# Mutating a minibinder against an Alkalibacterium thioredoxin domain-containing protein

Target, a thioredoxin domain-containing protein from Alkalibacterium: MDTSEIKNEKVTTEGGIHYGKQDAPIKVVEFLNLRCPHCKTWWDNASPILEDHVNNGQVERIIKLYNKDKESLRSGNILHDYIEYEDTDRAMEDIHFYIEHQEEWGSLSEDELGEYAKDKRGASKQDNTLEANKIIEETQRTNVLFVPTVVIEDYIVDANTLKEEIASIIEAKMDRDRENRKPNEF

Starting binder: VSSFGRAPGVTEADEEEASQQYYAEGKEKTEAVWERVKGKSSEAIADAVAEENKEQRKLLLELSKIYGFD

The two are predicted to dock like this:
């Protein structure tokens, strides 16, 4: 049995932080942990490309904050509880801030993380346990083992994927959409 | 679930060094793919990237059994 393959067809577009139009044809599902340095690499490479396509209505980003049982990611797991799921623009701004400032907070204790989130972002602890557990269950069902793991339908990308390659994947999906919308003979 | 635990005798420093090497070499391989396919159709580029990413994921899994990567 090959348990290493990600089961793309089981990755959902439900849950997580949704950024962009709900009816955007291209869903970019991003399994991340705020503390992971490679998630910062992904974020820095991908966000400008993805933002252009969020703004043009082609892409919806779906951020799934993955609480991994690993000591090096514990501070990220804690800060995931400071993300306000009910305000997705605020949530995306806070995610961006925490990813870009990992070295400031990555070694802080739980109490210090709470003060950091309050002082830097005006954030308070949320009860995100149900969402966090749904994401963990999804990673088990889909065999998503690592962060970052990014699923764009049948494409899997990660921190090593170049920004030009990300752009090409999005363009390939847009080309298929245009071809599928070719003339209605009626 | 975390990935795998570290194999006996493997330290946290060993894990960090192997992780850094995996990502550095992986980026070089991905850049080599780009050099081969830049200028082709977006679909051809996307397919080549997907194939390389599949191979890199296999290596990552094998290394994680030894080093316990996240």
């Amino acid at each position: 049995m090959d348990t290493s393959e990600i089961k793309n067809e089981k990755v959902t577009t439900e849950g997580g932080i949704h950024y962009g139009k709900q009816d955007a044809p291209i869903k970019v599902v991003e399994f991340l942990n705020l503390r992971c340095p490679h998630c910062k690499t992904w974020w820095d490479n991908a966000s400008p490309i993805l933002e252009d396509h969020v703004n043009n209505g082609q892409v919806e980003r779906i951020i799934k904050l993955y609480n991994k049982d690993k000591e090096s990611l514990r501070s990220g797991n804690i800060l995931h509880d400071y993300i306000e799921y009910e305000d997705t623009d605020r949530a995306m701004e806070d995610i961006h801030f925490y990813i870009e400032h990992q070295e400031e907070w990555g070694s802080l204790s739980e109490d210090e993380l709470g003060e950091y989130a309050k002082d830097k972002r005006g954030a308070s602890k949320q009860d995100n346990t149900l969402e966090a557990n749904k994401i963990i269950e999804e990673t088990q069902r889909t065999n998503v083992l690592f962060v970052p793991t990014v699923v764009i339908e049948d494409y899997i990308v990660d921190a090593n994927t170049l920004k030009e390659e990300i752009a090409s994947i999005i363009e390939a999906k847009m080309d298929r959409d245009r071809e599928n919308r070719k003339p209605n003979e009626f | 679930v975390s990935s795998f635990g570290r194999a006996p005798g493997v330290t946290e420093a060993d894990e960090e060094e192997a992780s850094q090497q995996y990502y550095a070499e992986g980026k070089e391989k991905t850049e080599a793919v780009w050099e081969r396919v830049k200028g082709k159709s977006s679909e051809a580029i996307a397919d080549a990237v997907a194939e390389e990413n599949k191979e890199q994921r296999k290596l990552l899994l094998e290394l994680s059994k030894i080093y316990g990567f996240d």

All structures and effects described here are a structural model's predictions, unverified by experiment.

## The binder's helices and the target surface around Ile156

Q: Compare the starting binder with design 1, carrying p.Val49Met, p.Arg57Lys and p.Leu60Pro in helix 2. Which is predicted to bind more tightly?

A: The starting binder, by far, so the mutations are dropped. Met49 still meets target Glu165, Pro60 still touches target Phe146, and Lys57 adds a salt bridge to target Asp158. Proline lacks a backbone NH, however, and may strain the helix.

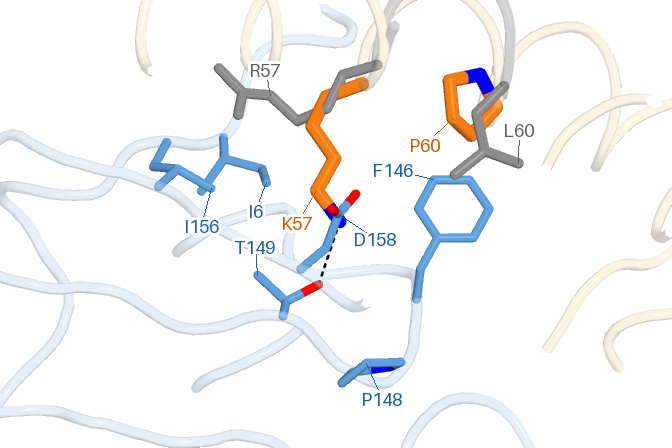
Close-up of p.Arg57Lys and p.Leu60Pro near target Phe146, Ile156 and Asp158, with old side chains gray, new ones orange and target residues blue. Here and below, any dashes link polar atoms that lie close in one sampled model; the discussion ignores those that don't recur across predictions.

Q: How does design 2, with p.Tyr23Glu and p.Thr30Lys in helix 1, change predicted affinity?

A: It probably lowers it, and neither mutation is kept. Glu23 adds a hydrogen bond to target His38, which tyrosine only rested against. Lys30 replaces glancing contacts with a salt bridge to target Asp158 and a hydrogen bond to target Thr161. These gains leave the decline unexplained.

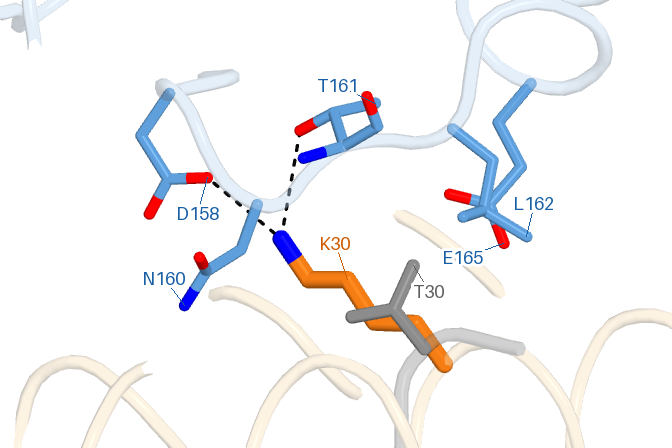
Close-up of p.Thr30Lys with target Asp158, Asn160, Thr161 and Leu162.

Q: Would p.Ala50Leu, p.Asn53Phe and p.Ser64Pro, in helix 2 of design 3, likely compromise the binder's hold?

A: Yes, severely in the model, so they are discarded. Leu50 stays against target Tyr155, but Phe53 trades a hydrogen bond to the backbone of target Ile156 for packing, and Pro64 loses target Phe146. The whole binder shifts, perhaps because of added bulk or a proline-distorted helix.

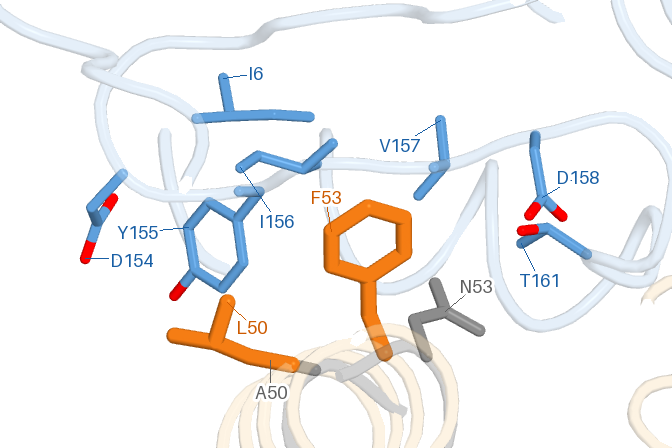
Close-up of p.Asn53Phe and p.Ala50Leu with target Ile6, Tyr155 and Ile156.

Q: Compare design 4, carrying p.Ser42Met and p.Asn53His in helix 2, with the best design so far. Which is predicted to bind more tightly?

A: Neither; they look equivalent, and the starting binder stays. Met42 keeps serine's packing against target Ser168, Glu171 and Ala172 but loses its hydrogen bond to Glu171. His53 leans on target Ile156 instead of bonding to its backbone. Both hydrogen bonds appear replaceable.

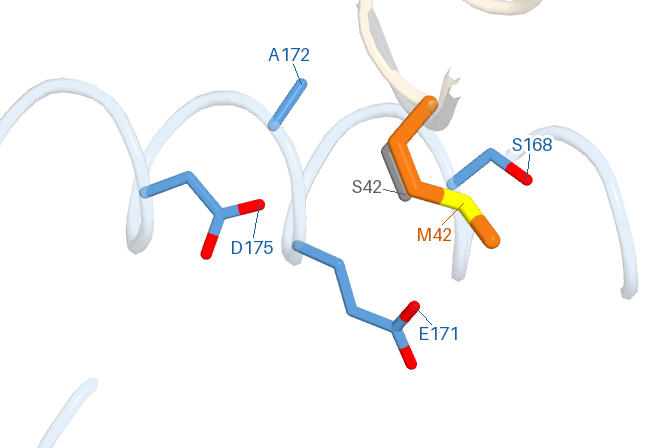
Close-up of p.Ser42Met with target Ser168, Glu171 and Ala172.

## The target's Asp158 to Leu162 loop and its surroundings

Q: How does design 5, with p.Lys27Arg and p.Thr30Ser in helix 1, change predicted affinity?

A: It probably raises it, making this the best design so far, with both mutations carried forward. The old residues only brushed the target loop. Arg27 now hydrogen-bonds to the backbone of target Ala159, while Ser30 bonds to that of target Asn160 and touches target Leu162. Exposed loop backbone plausibly suits such polar partners, though their contributions cannot be separated.

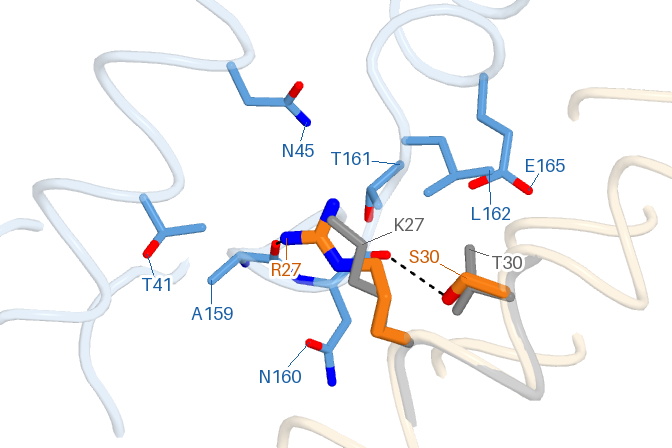
Close-up of p.Thr30Ser and p.Lys27Arg with target Ala159, Asn160 and Leu162.

Q: Would p.Asn53Asp and p.Arg57His, in helix 2 of design 6, likely compromise the hold?

A: Unlikely; the predicted hold stays about the same, and design 5 stands. Asp53 gives up hydrogen bonds to target Ile156 and Thr161 and puts negative charge near target Asp158. His57 moves from Ile156 to target Ile6 and Phe146, where its ring may compensate.

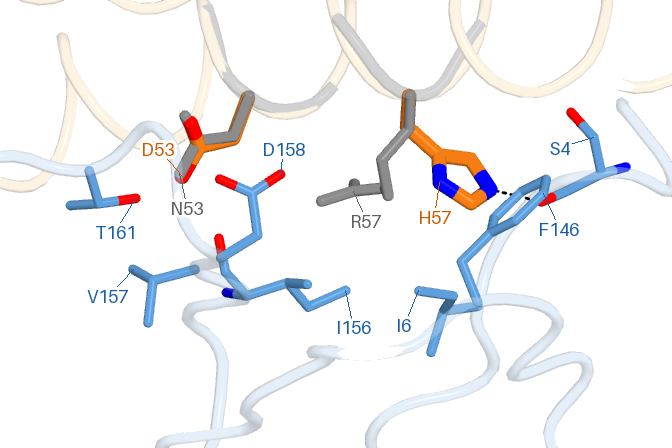
Close-up of p.Asn53Asp and p.Arg57His with target Ile6, Phe146, Ile156 and Asp158.

Q: Compare design 7, carrying p.Ile45Tyr and p.Arg57Trp in helix 2, with the best design so far. Which is predicted to bind more tightly?

A: The best design so far. Tyr45 extends beyond target Ser168 to Glu164 and Glu165, and Trp57 adds target Ile6 and Phe146 to Ile156. But binder Trp34 loses target Leu162 and Glu165, suggesting that the new bulk displaces existing packing.

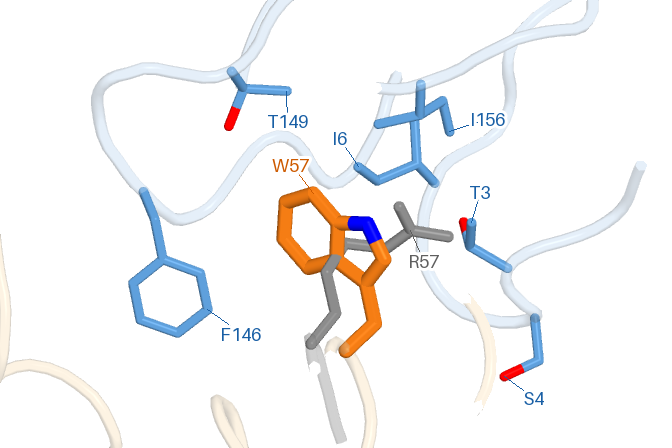
Close-up of p.Arg57Trp with target Ile6, Phe146 and Ile156.

Q: How does design 8, with p.Gly26Pro and p.Ser30Phe in helix 1 and p.Asp47Glu in helix 2, change predicted affinity?

A: It probably lowers it sharply, so design 5 remains. Phe30 lies against target Asn160 and Glu165 but cannot make serine's hydrogen bond. The longer Glu47 loses aspartate's bond to target Tyr155. Pro26, like glycine, only grazes Asn160 and may disturb the helix.

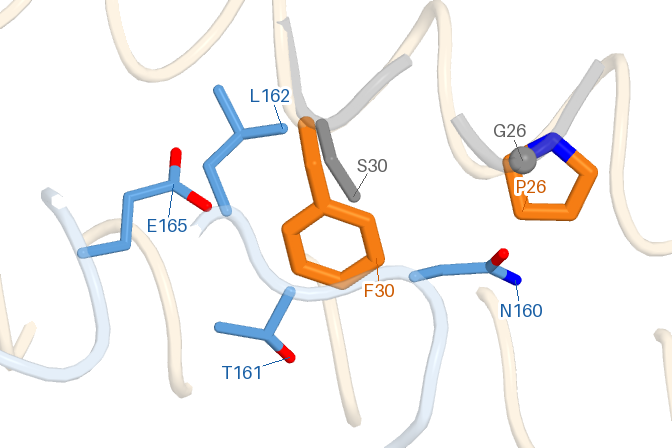
Close-up of p.Ser30Phe and p.Gly26Pro with target Asn160, Leu162 and Glu165.

## The binder's N-terminus and central contacts

Q: Would design 9, with p.Ser2Asn in the N-terminal loop, p.Ser30Asn in helix 1 and p.Asn53Leu in helix 2, likely compromise the hold?

A: Unlikely; the predicted hold tightens, and all three mutations enter the new best design so far. Ser2 had no lasting contact, whereas Asn2, whose amide can donate and accept hydrogen bonds, bonds to target Thr139 and the backbones of Thr139 and Val144. Asn30 preserves the bond to the backbone of target Asn160. Leu53 exchanges hydrogen bonds for packing against target Val157 and Asn160, while binder Arg57 takes over bonding to target Ile156. No mutation can be credited alone.

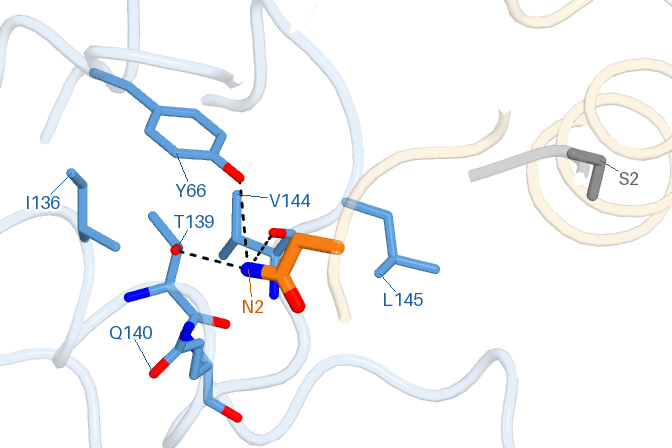
Close-up of p.Ser2Asn with target Thr139, Gln140, Val144 and Leu145, the old binder laid onto the new pose.

Q: Compare design 10, carrying p.Ala46Phe and p.Arg57Ala in helix 2, with the best design so far. Which is predicted to bind more tightly?

A: The best design so far, by a wide margin. Phe46 adds target Ala172 to alanine's partners, Tyr155 and Ile169, but may crowd them. Ala57 still touches target Ile156 but loses the hydrogen bond to its backbone. The distant binder Asn2 also loses its bonds to target Thr139.

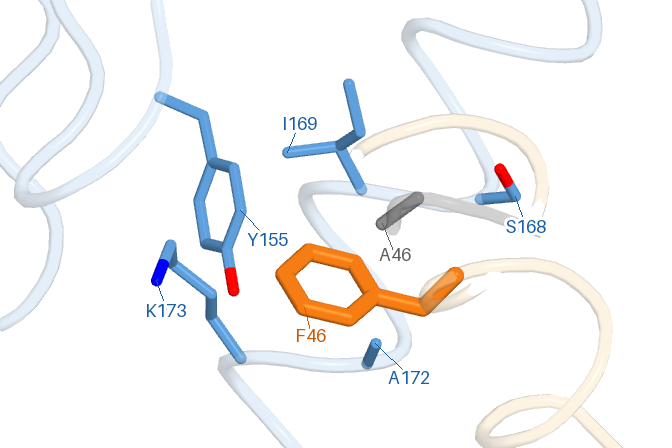
Close-up of p.Ala46Phe with target Tyr155, Ile169 and Ala172.

## Helix 1 and the binder's C-terminal loop

Q: How does design 11, with p.Arg27Lys in helix 1 and p.Phe69Asn in the C-terminal loop, change predicted affinity?

A: It probably lowers it greatly, and design 9 stands. Arg27 now only skims target Thr41 and Asn160, and lysine loses even that. Asn69 loses the hydrogen bond from Phe69's backbone to target Lys68, perhaps because the ring helps position the loop. Binder Asn2 again lets go of target Thr139.

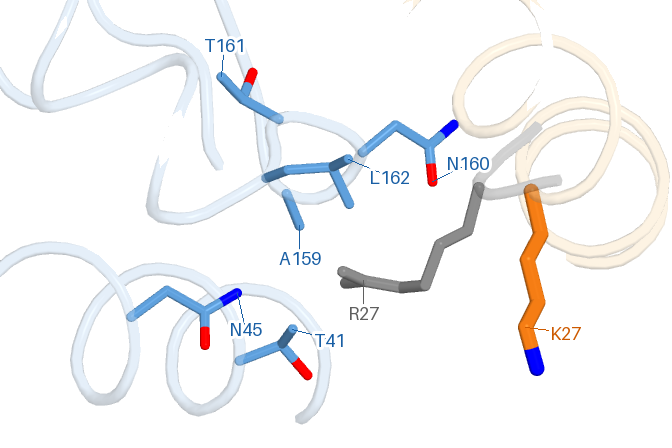
Close-up of p.Arg27Lys with target Thr41, Ala159 and Asn160.

Q: Would design 12, with p.Tyr23Leu and p.Arg27Lys in helix 1 and p.Ala50Leu in helix 2, likely compromise the hold?

A: Yes, the predicted hold is much weaker, and none is kept. Leu23 retains target His38, and its backbone bonds to target Asn160, which Lys27 hardly reaches. Leu50 spreads from target Tyr155 onto Ile156, and binder Arg57 loses Ile156. As in design 3, leucine may be too large here.

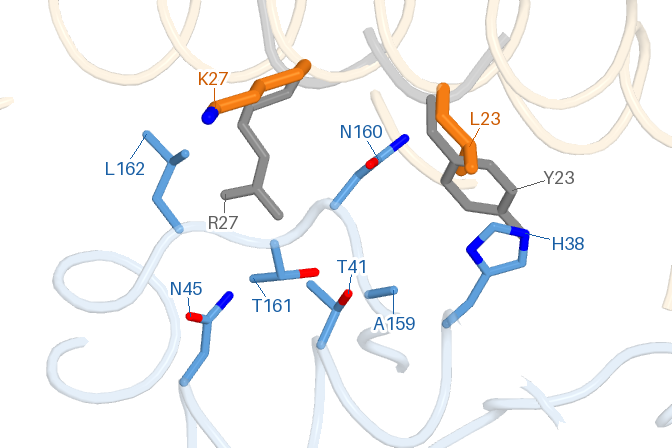
Close-up of p.Tyr23Leu and p.Arg27Lys with target His38, Thr41 and Asn160.

Q: Compare design 13, carrying p.Ser19Glu and p.Tyr22Asp in helix 1, with the best design so far. Which is predicted to bind more tightly?

A: The best design so far, by far. Glu19 touches target His38 without serine's hydrogen bond, and Asp22 loses tyrosine's faint contact with target Asn160. These small changes hardly explain the drop, though two acids one turn apart may repel and unsettle the helix.

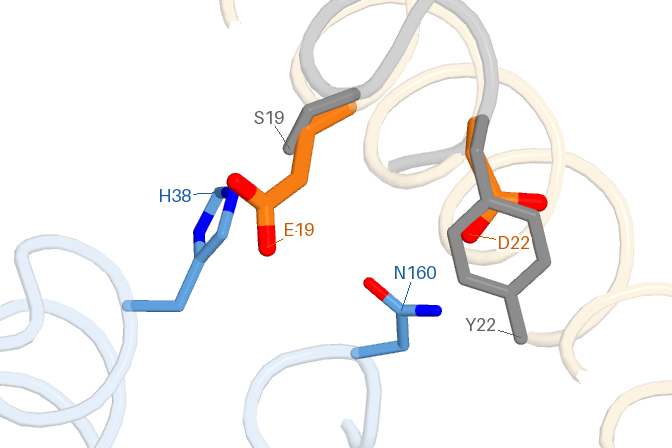
Close-up of p.Ser19Glu and p.Tyr22Asp with target His38 and Asn160.

## Around the target's Lys70, Tyr155 and Arg176

Q: How does design 14, with p.Arg27Asn in helix 1, p.Glu43Leu in helix 2 and p.Phe69Ile in the C-terminal loop, change predicted affinity?

A: It probably lowers it, so design 9 remains. Asn27, like arginine, is marginal at the interface. Uncharged Leu43 forfeits the salt bridge to target Arg176, and Ile69 loses the backbone hydrogen bond to target Lys68. Either loss could contribute.

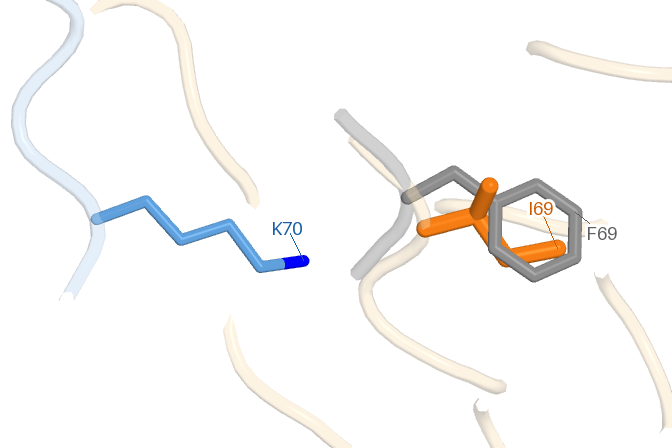
Close-up of p.Phe69Ile with target Lys70.

Q: Would design 15, with p.Val1Trp at the N-terminus and p.Ala46Ile and p.Leu60Tyr in helix 2, likely compromise the hold?

A: Yes, the predicted hold weakens, and the mutations are dropped. Trp1 loses valine's light touch on target Leu145, while Tyr60 stays on target Phe146. Ile46 adds target Ser168 and Ala172, but binder Ser42 and Glu43 lose target Glu171 and Arg176. Extra bulk at 46 may wedge the helices apart.

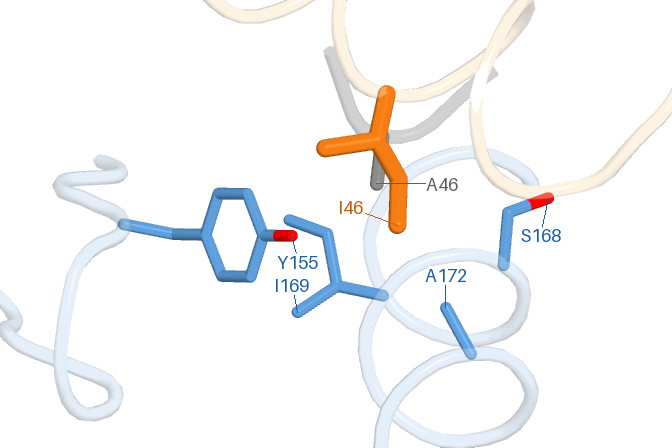
Close-up of p.Ala46Ile with target Tyr155, Ser168, Ile169 and Ala172.

## The whole interface

Design 9 is the best overall, differing from the start by p.Ser2Asn, p.Lys27Arg, p.Thr30Asn and p.Asn53Leu.

Its sequence: VNSFGRAPGVTEADEEEASQQYYAEGREKNEAVWERVKGKSSEAIADAVAEELKEQRKLLLELSKIYGFD

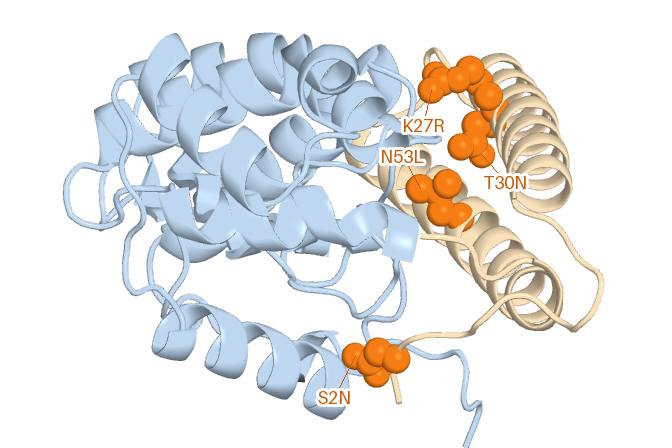
The final complex, with the target pale blue, the binder pale orange and side chains that differ from the start as orange spheres.

Because mutations came in groups, lessons about single positions are inferences. Along helix 2, the predictions favor alanines at 46 and 50 against target Tyr155, leucine at 53 against target Val157, and leucines at 60 and 61 against target Phe146. Binder Arg57 bonds to target Ile156, although histidine was tolerated earlier. In helix 1, Tyr23 rests on target His38 and Trp34 on target Leu162.

For polar contacts, the predictions favor Asn2 beside target Thr139, Ser19 beside target His38, and serine or asparagine at 30 for the backbone of target Asn160. They also favor keeping binder Arg27 and Phe69, and pairing binder Asp47 with target Tyr155, binder Glu43 with target Arg176, and binder Glu15 and Asp70 with target Lys70.

They disfavor prolines within the helices, larger residues at 30, 46 and 50, added acids around 19 to 23, and bulk that gains contacts by displacing established ones.